# Mutating an antibody Fv against a Nocardia DUF6301 protein

Our target was a DUF6301 family protein from Nocardia: MENQLRLSADYDGAVRIATLAAGFDWTWYIDKDLQRFCDAAGWTITGSTKRHDALRTDLRIQSRSAKVGFVKRMFDDIYLPVTDPGDESLPWEQRQTALINTFAAVGDRLIDALGPPTRHEPGEDKAEDEALLWDRHRVWIRLEFGWREICLRLASAQWQAIADAEEKYNAGHW

We started from this Fv, its heavy (HC) and light (LC) chains each numbered sequentially: VH: EVQLVESGGGLIQPGGSLRLSCVVSGFTISKYDMSWIRQAPGKGLEWVSVIKIDGSIYYADSVKGRFTISRDSSQNTLYLQMNSLRAEDTAVYYCARSGRYSWAWGQGTLVTVSS VL: DIQMTQSPSPLSASVGDRVTITCQASQDIDDYLNWYQQKPGKAPKLLIHDVIMLDAGVPSRFSGSGSGTDFTFTISSLQPEDIATYYCQQYYSPPYTFGGGTKVEIK

Every structure and binding effect here was computed, not measured.

## Step 1: LC Asp30→Leu

With LC Asp30→Leu, predicted binding dropped sharply. The aspartate, in CDR-L1, had formed a salt bridge with target Lys50; with leucine, the complex could not be modelled confidently. A hydrocarbon side chain probably suited this charged neighborhood poorly. The starting design remained the parent, meaning our best so far.

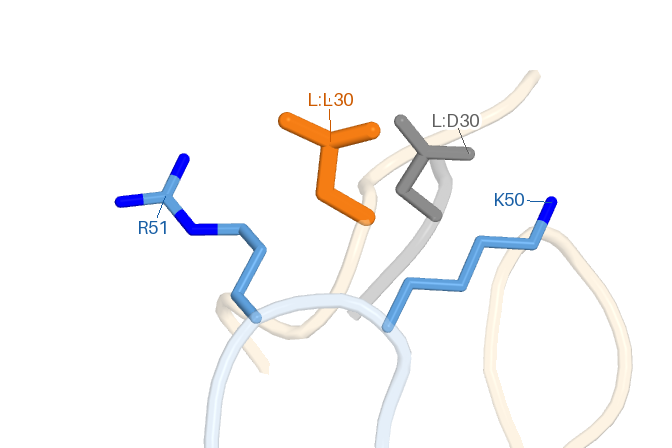
LC Asp30→Leu near target Lys50 and Arg51, with the old side chain gray, the new one orange and target residues blue. Only one of the repeated predictions is pictured each time, with dashes for its possible hydrogen bonds; the discussion ignores those that don't recur across predictions.

## Step 2: HC Tyr101→Phe

Benchmarked against the parent, HC Tyr101→Phe ranked about equally for predicted binding and was not kept. This CDR-H3 tyrosine had only grazed target Lys67 and Arg153, and phenylalanine made no lasting contact. The hydroxyl apparently contributed little.

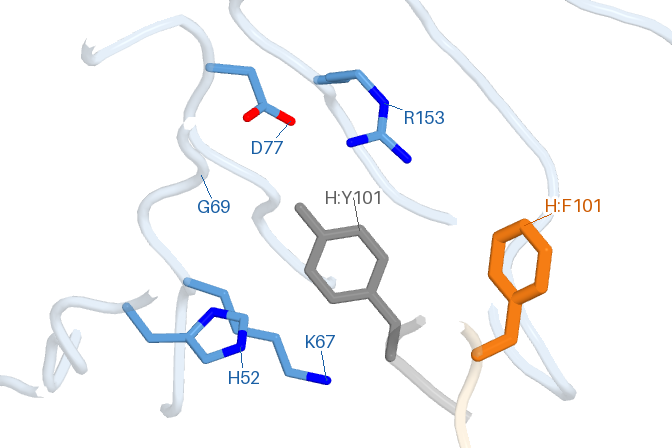
HC Tyr101→Phe, with target residues including Lys67 and Arg153.

## Step 3: LC Asp50→Gln

The prediction for LC Asp50→Gln was strongly affinity-reducing. This CDR-L2 aspartate had formed a salt bridge with target Arg51 while hydrogen-bonding to and resting against His52. Glutamine, polar but neutral, gave no reliable pose, suggesting that the charge or the shorter reach mattered.

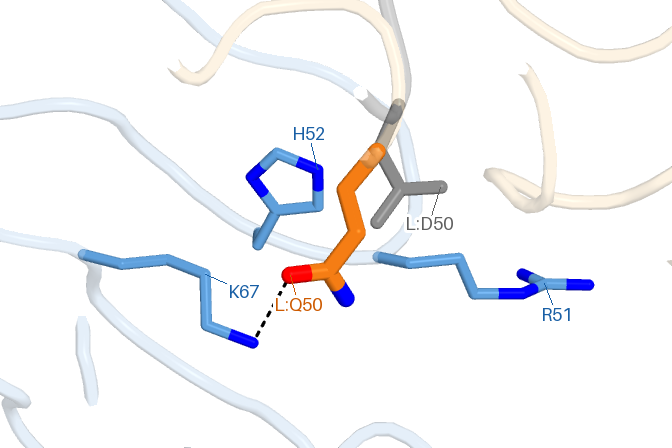
LC Asp50→Gln beside target Arg51, His52 and Lys67.

## Step 4: HC Ile53→Asn and HC Ser56→Asn

Given HC Ile53→Asn and HC Ser56→Asn together, computed binding rose, and both were carried forward. Neither CDR-H2 position engaged the target consistently, before or after. So the contacts left the gain unexplained, and we could credit neither mutation alone.

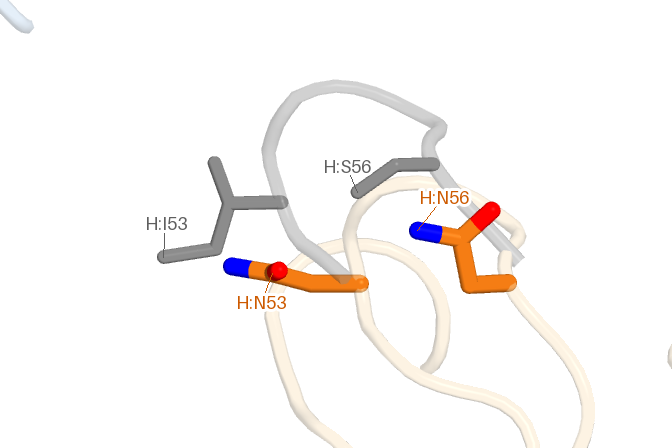
HC Ile53→Asn and HC Ser56→Asn, with no target residue near enough to draw.

## Step 5: LC Val51→Ala

Against that new parent, LC Val51→Ala ranked higher for predicted binding and was kept. Valine had leaned on target Thr49, and alanine gave that contact up.

But look further along the chain. LC Leu54 now met target Ser63, the LC Asp55 backbone hydrogen-bonded to that serine, and LC Ser60 bonded to the backbone of target Arg64. Some contacts went, including the hydrogen bond from LC His49 to target Lys67. The smaller side chain may have let CDR-L2 settle differently.

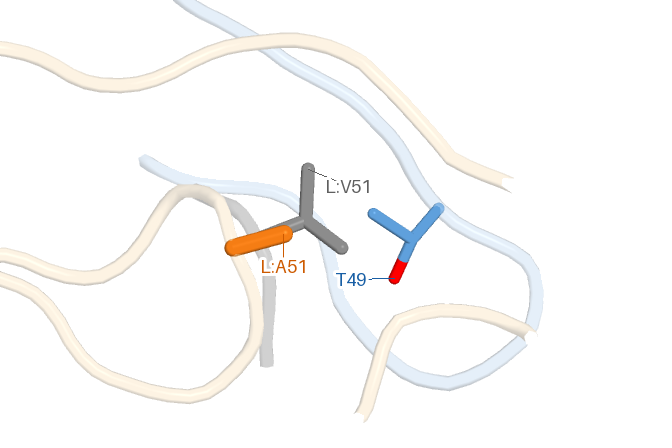
LC Val51→Ala beside target Thr49.

## Step 6: LC Ile52→Glu

LC Ile52→Glu was computed to be severely affinity-reducing. Isoleucine had lain across the target's strands at Gly47, Ser48, Thr49 and Ala54, and the variant could not be placed with confidence. Covering that surface with a carboxylate probably meant shedding water without a compensating positive partner.

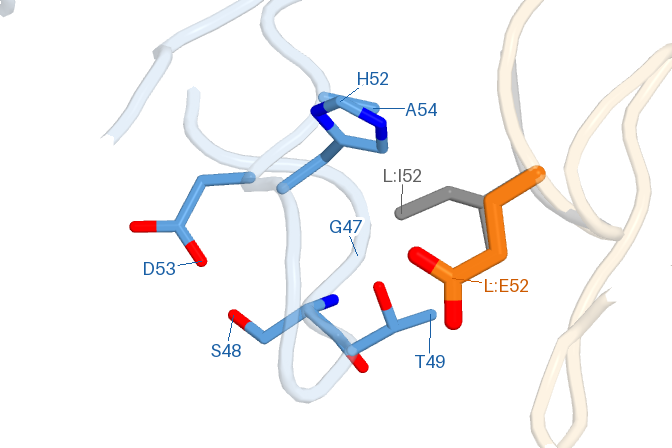
LC Ile52→Glu overlaid on the parent's pose, near target Gly47, Ser48, Thr49 and Ala54.

## Step 7: LC Asp55→His

With LC Asp55→His, modelled binding fell steeply. Aspartate had offered a backbone hydrogen bond to target Ser63 and a salt bridge to Arg148. Histidine left no dependable pose; being bulkier and mostly neutral, it was presumably a poor partner for the arginine.

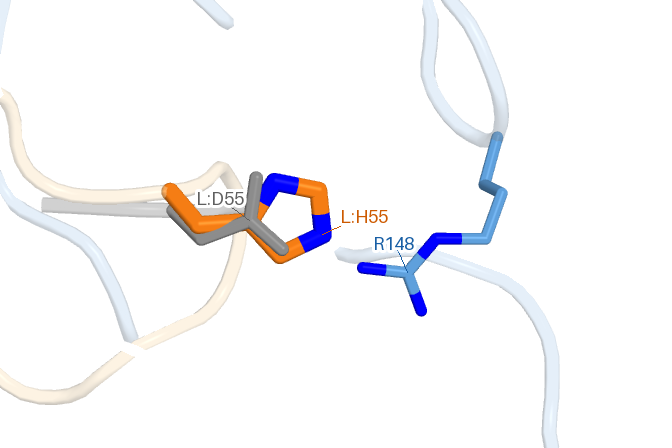
LC Asp55→His overlaid on the parent's pose, beside target Arg148.

## Step 8: LC Met53→Leu

The LC Met53→Leu variant ranked above the parent for predicted binding and replaced it. Methionine had touched target Ala54 and Lys67; leucine held both and added His52.

Elsewhere, LC His49 regained its hydrogen bond to target Lys67, and HC Val2 bonded backbone to backbone with target Trp147. The compact, branched leucine seemingly fitted the strands better. Notice that LC Asp55 lost its salt bridge, so that pairing alone probably did not explain the histidine result.

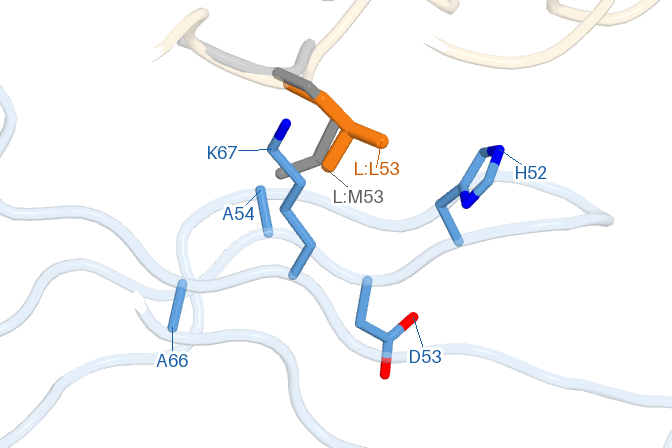
LC Met53→Leu among target residues including His52, Ala54 and Lys67.

## Step 9: LC Leu53→Arg

For LC Leu53→Arg, the prediction was strongly affinity-reducing. Leucine's fit against target His52, Ala54 and Lys67 gave way to an uncertain pose. Arginine likely brought too much length, along with a positive charge beside the lysine.

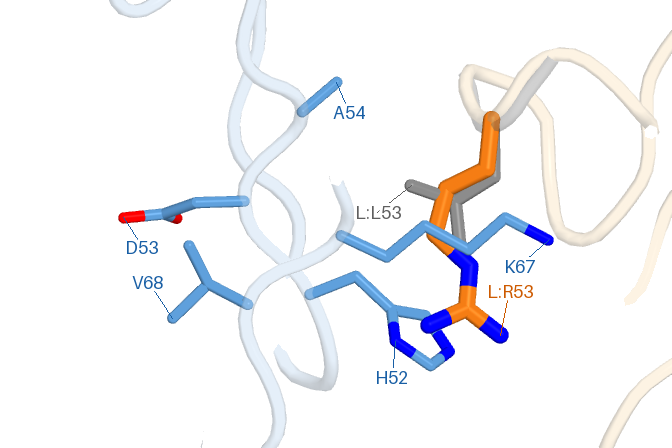
LC Leu53→Arg overlaid on the parent's pose, near target His52, Ala54 and Lys67.

## Step 10: HC Lys31→Leu

Given HC Lys31→Leu, expected binding dropped a long way. This CDR-H1 lysine had merely brushed target Asn170, and leucine found no regular partner, so local contacts explained little. However, HC Glu1 lost backbone hydrogen bonds to target Gln96 and Glu128, as did HC Val2 to target Trp147. The cost may have come from loosening the HC amino terminus.

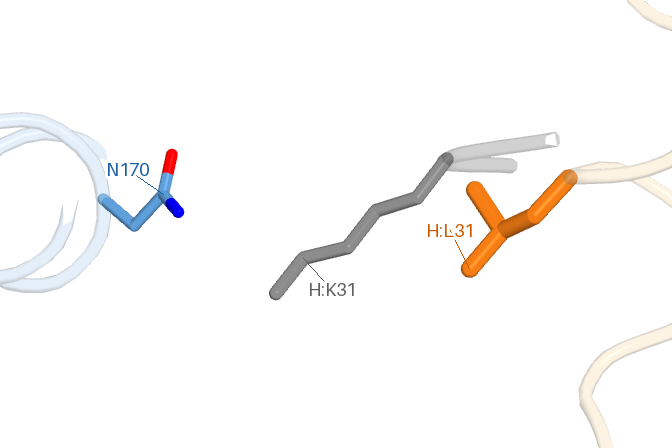
HC Lys31→Leu near target Asn170.

## Step 11: LC Asp30→Glu

Compared with the parent, LC Asp30→Glu ranked about level for computed binding and was not adopted. The salt bridge to target Lys50 disappeared, while HC Tyr101 picked up target Trp174. Recall the leucine in step 1: together, these results suggested that an acidic or polar character mattered more here than that particular bridge.

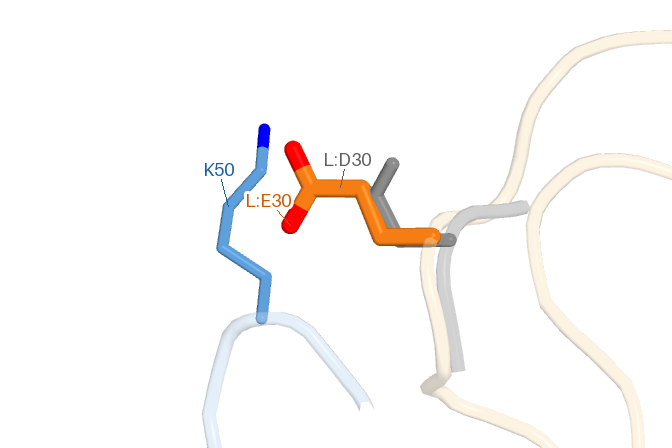
LC Asp30→Glu near target Lys50.

## Step 12: LC Leu53→Phe

LC Leu53→Phe was predicted to be sharply affinity-reducing. Where leucine had nestled against target His52, Ala54 and Lys67, phenylalanine yielded no trustworthy pose. Being hydrophobic was apparently not enough, and the rigid ring may have been too large.

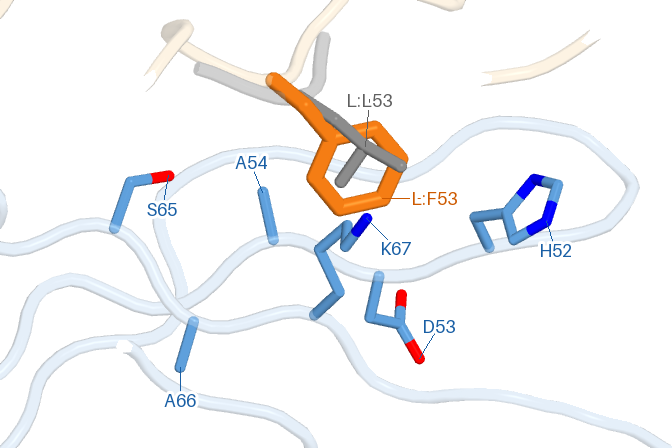
LC Leu53→Phe among target residues including His52, Ala54 and Lys67.

## Step 13: HC Phe27→Val and LC Leu54→Arg

With HC Phe27→Val and LC Leu54→Arg, predicted binding dropped. The phenylalanine had skimmed target Lys126 and Trp147; valine skimmed only Lys126. The LC mutation traded packing against target Ser63 and Ser65 for a hydrogen bond to Ser65.

New contacts appeared, including a salt bridge from HC Lys31 to target Asp129, but backbone hydrogen bonds to target Gln62 and Trp147 went. We could not separate the two mutations' effects.

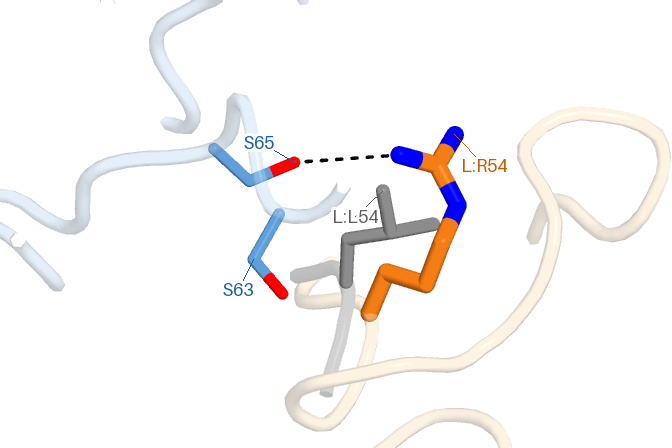
LC Leu54→Arg beside target Ser63 and Ser65.

## Step 14: LC Ile52→Arg

The LC Ile52→Arg variant ranked far below the parent for modelled binding. Isoleucine had covered target Gly47 to Thr49 and His52 to Ala54, and arginine produced no convincing pose. Both charges had now fared badly here, which pointed to a need for nonpolar packing.

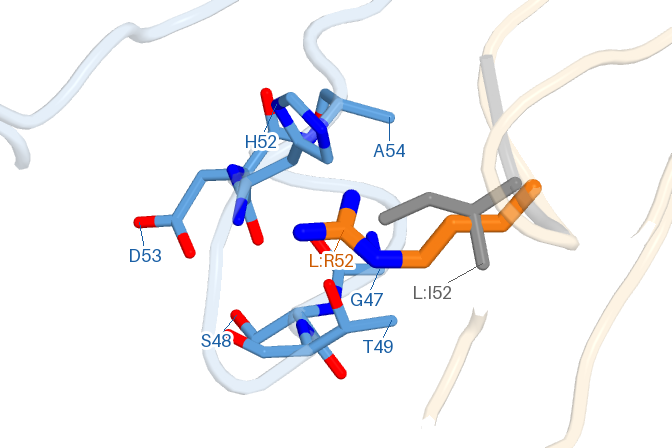
LC Ile52→Arg overlaid on the parent's pose, against target Gly47 to Thr49 and His52 to Ala54.

## Step 15: HC Ser102→Pro and LC Leu53→Phe

Together, HC Ser102→Pro and LC Leu53→Phe were computed to be strongly affinity-reducing. Proline pressed against target Trp147, which serine had hardly reached, and phenylalanine added target Asp53 to leucine's contacts. LC Asp50 gained a salt bridge to target Lys67.

Yet LC His49 and HC Val2 lost the hydrogen bonds gained in step 8. Phenylalanine had already done badly alone, so it was the likelier cause, and proline did not rescue it.

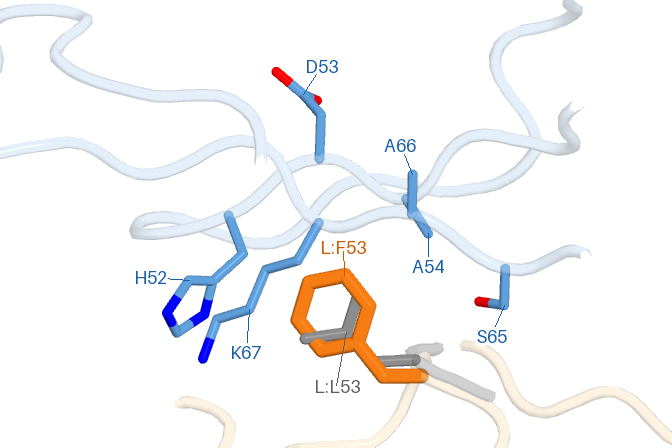
LC Leu53→Phe near target His52, Asp53, Ala54 and Lys67.

## Step 16: HC Gly26→Lys and LC Ala56→Leu

Given HC Gly26→Lys and LC Ala56→Leu, predicted binding fell heavily. Glycine had just reached target Lys126, whereas lysine lay against Trp92. Leucine kept alanine's contact with target Glu149 and added Pro81, Pro85 and Arg148.

Meanwhile, HC Glu1 lost backbone hydrogen bonds to target Trp92, Gln96 and Glu128. Either larger side chain could have displaced the amino terminus.

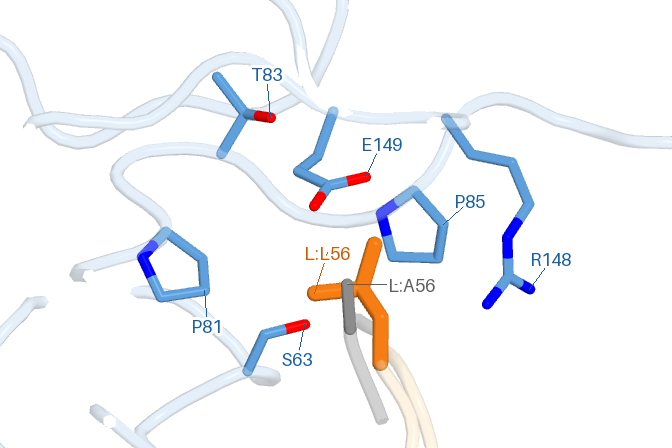
LC Ala56→Leu near target Pro81, Pro85, Arg148 and Glu149.

## Step 17: LC Asp31→Gln

Benchmarked against the parent, LC Asp31→Gln ranked much lower for predicted binding. Aspartate had sat against target Thr49 and Arg51, with a hydrogen bond to the first and a salt bridge to the second. Glutamine left the pose unresolved. As in step 3, neutralizing a partner of that arginine seemed costly.

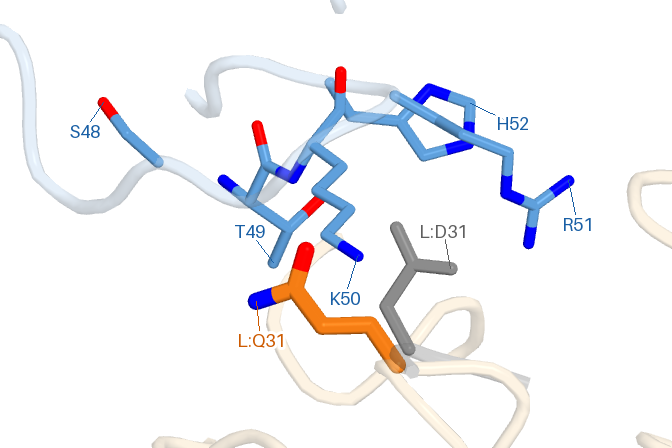
LC Asp31→Gln overlaid on the parent's pose, near target Thr49 and Arg51.

## What this target wanted

The best design carried HC Ile53→Asn, HC Ser56→Asn, LC Val51→Ala and LC Met53→Leu. It ranked far above the start for predicted binding, with a confidently modelled interface.

Its sequence was: VH: EVQLVESGGGLIQPGGSLRLSCVVSGFTISKYDMSWIRQAPGKGLEWVSVIKNDGNIYYADSVKGRFTISRDSSQNTLYLQMNSLRAEDTAVYYCARSGRYSWAWGQGTLVTVSS VL: DIQMTQSPSPLSASVGDRVTITCQASQDIDDYLNWYQQKPGKAPKLLIHDAILLDAGVPSRFSGSGSGTDFTFTISSLQPEDIATYYCQQYYSPPYTFGGGTKVEIK

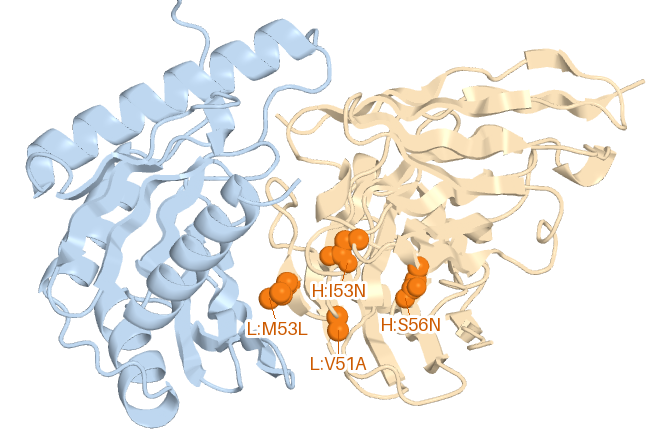
The final complex, with the target pale blue, the binder pale orange and the mutated side chains as orange spheres.

So what did the predictions favor? First, acids facing the target's basic loop: LC Asp31 and LC Asp50 at Arg51, and either aspartate or glutamate at LC position 30, near Lys50.

Second, they favored medium-sized aliphatic side chains on the target's strands, LC Ile52 and LC Leu53, with a small alanine at LC position 51. Next door, LC Leu54 and LC Asp55 held target Ser63.

Third, they favored an undisturbed HC amino terminus, with HC Glu1 against target Trp92, Arg95 and Arg148, and HC Val2 against Trp147. The two CDR-H2 asparagines helped as a pair, for reasons unseen.

They argued against charge at LC positions 52 and 53, an aromatic ring at LC position 53, and removing the acids at LC positions 30, 31, 50 and 55. Extra packing did not pay when it came at the expense of the amino terminus's hydrogen bonds.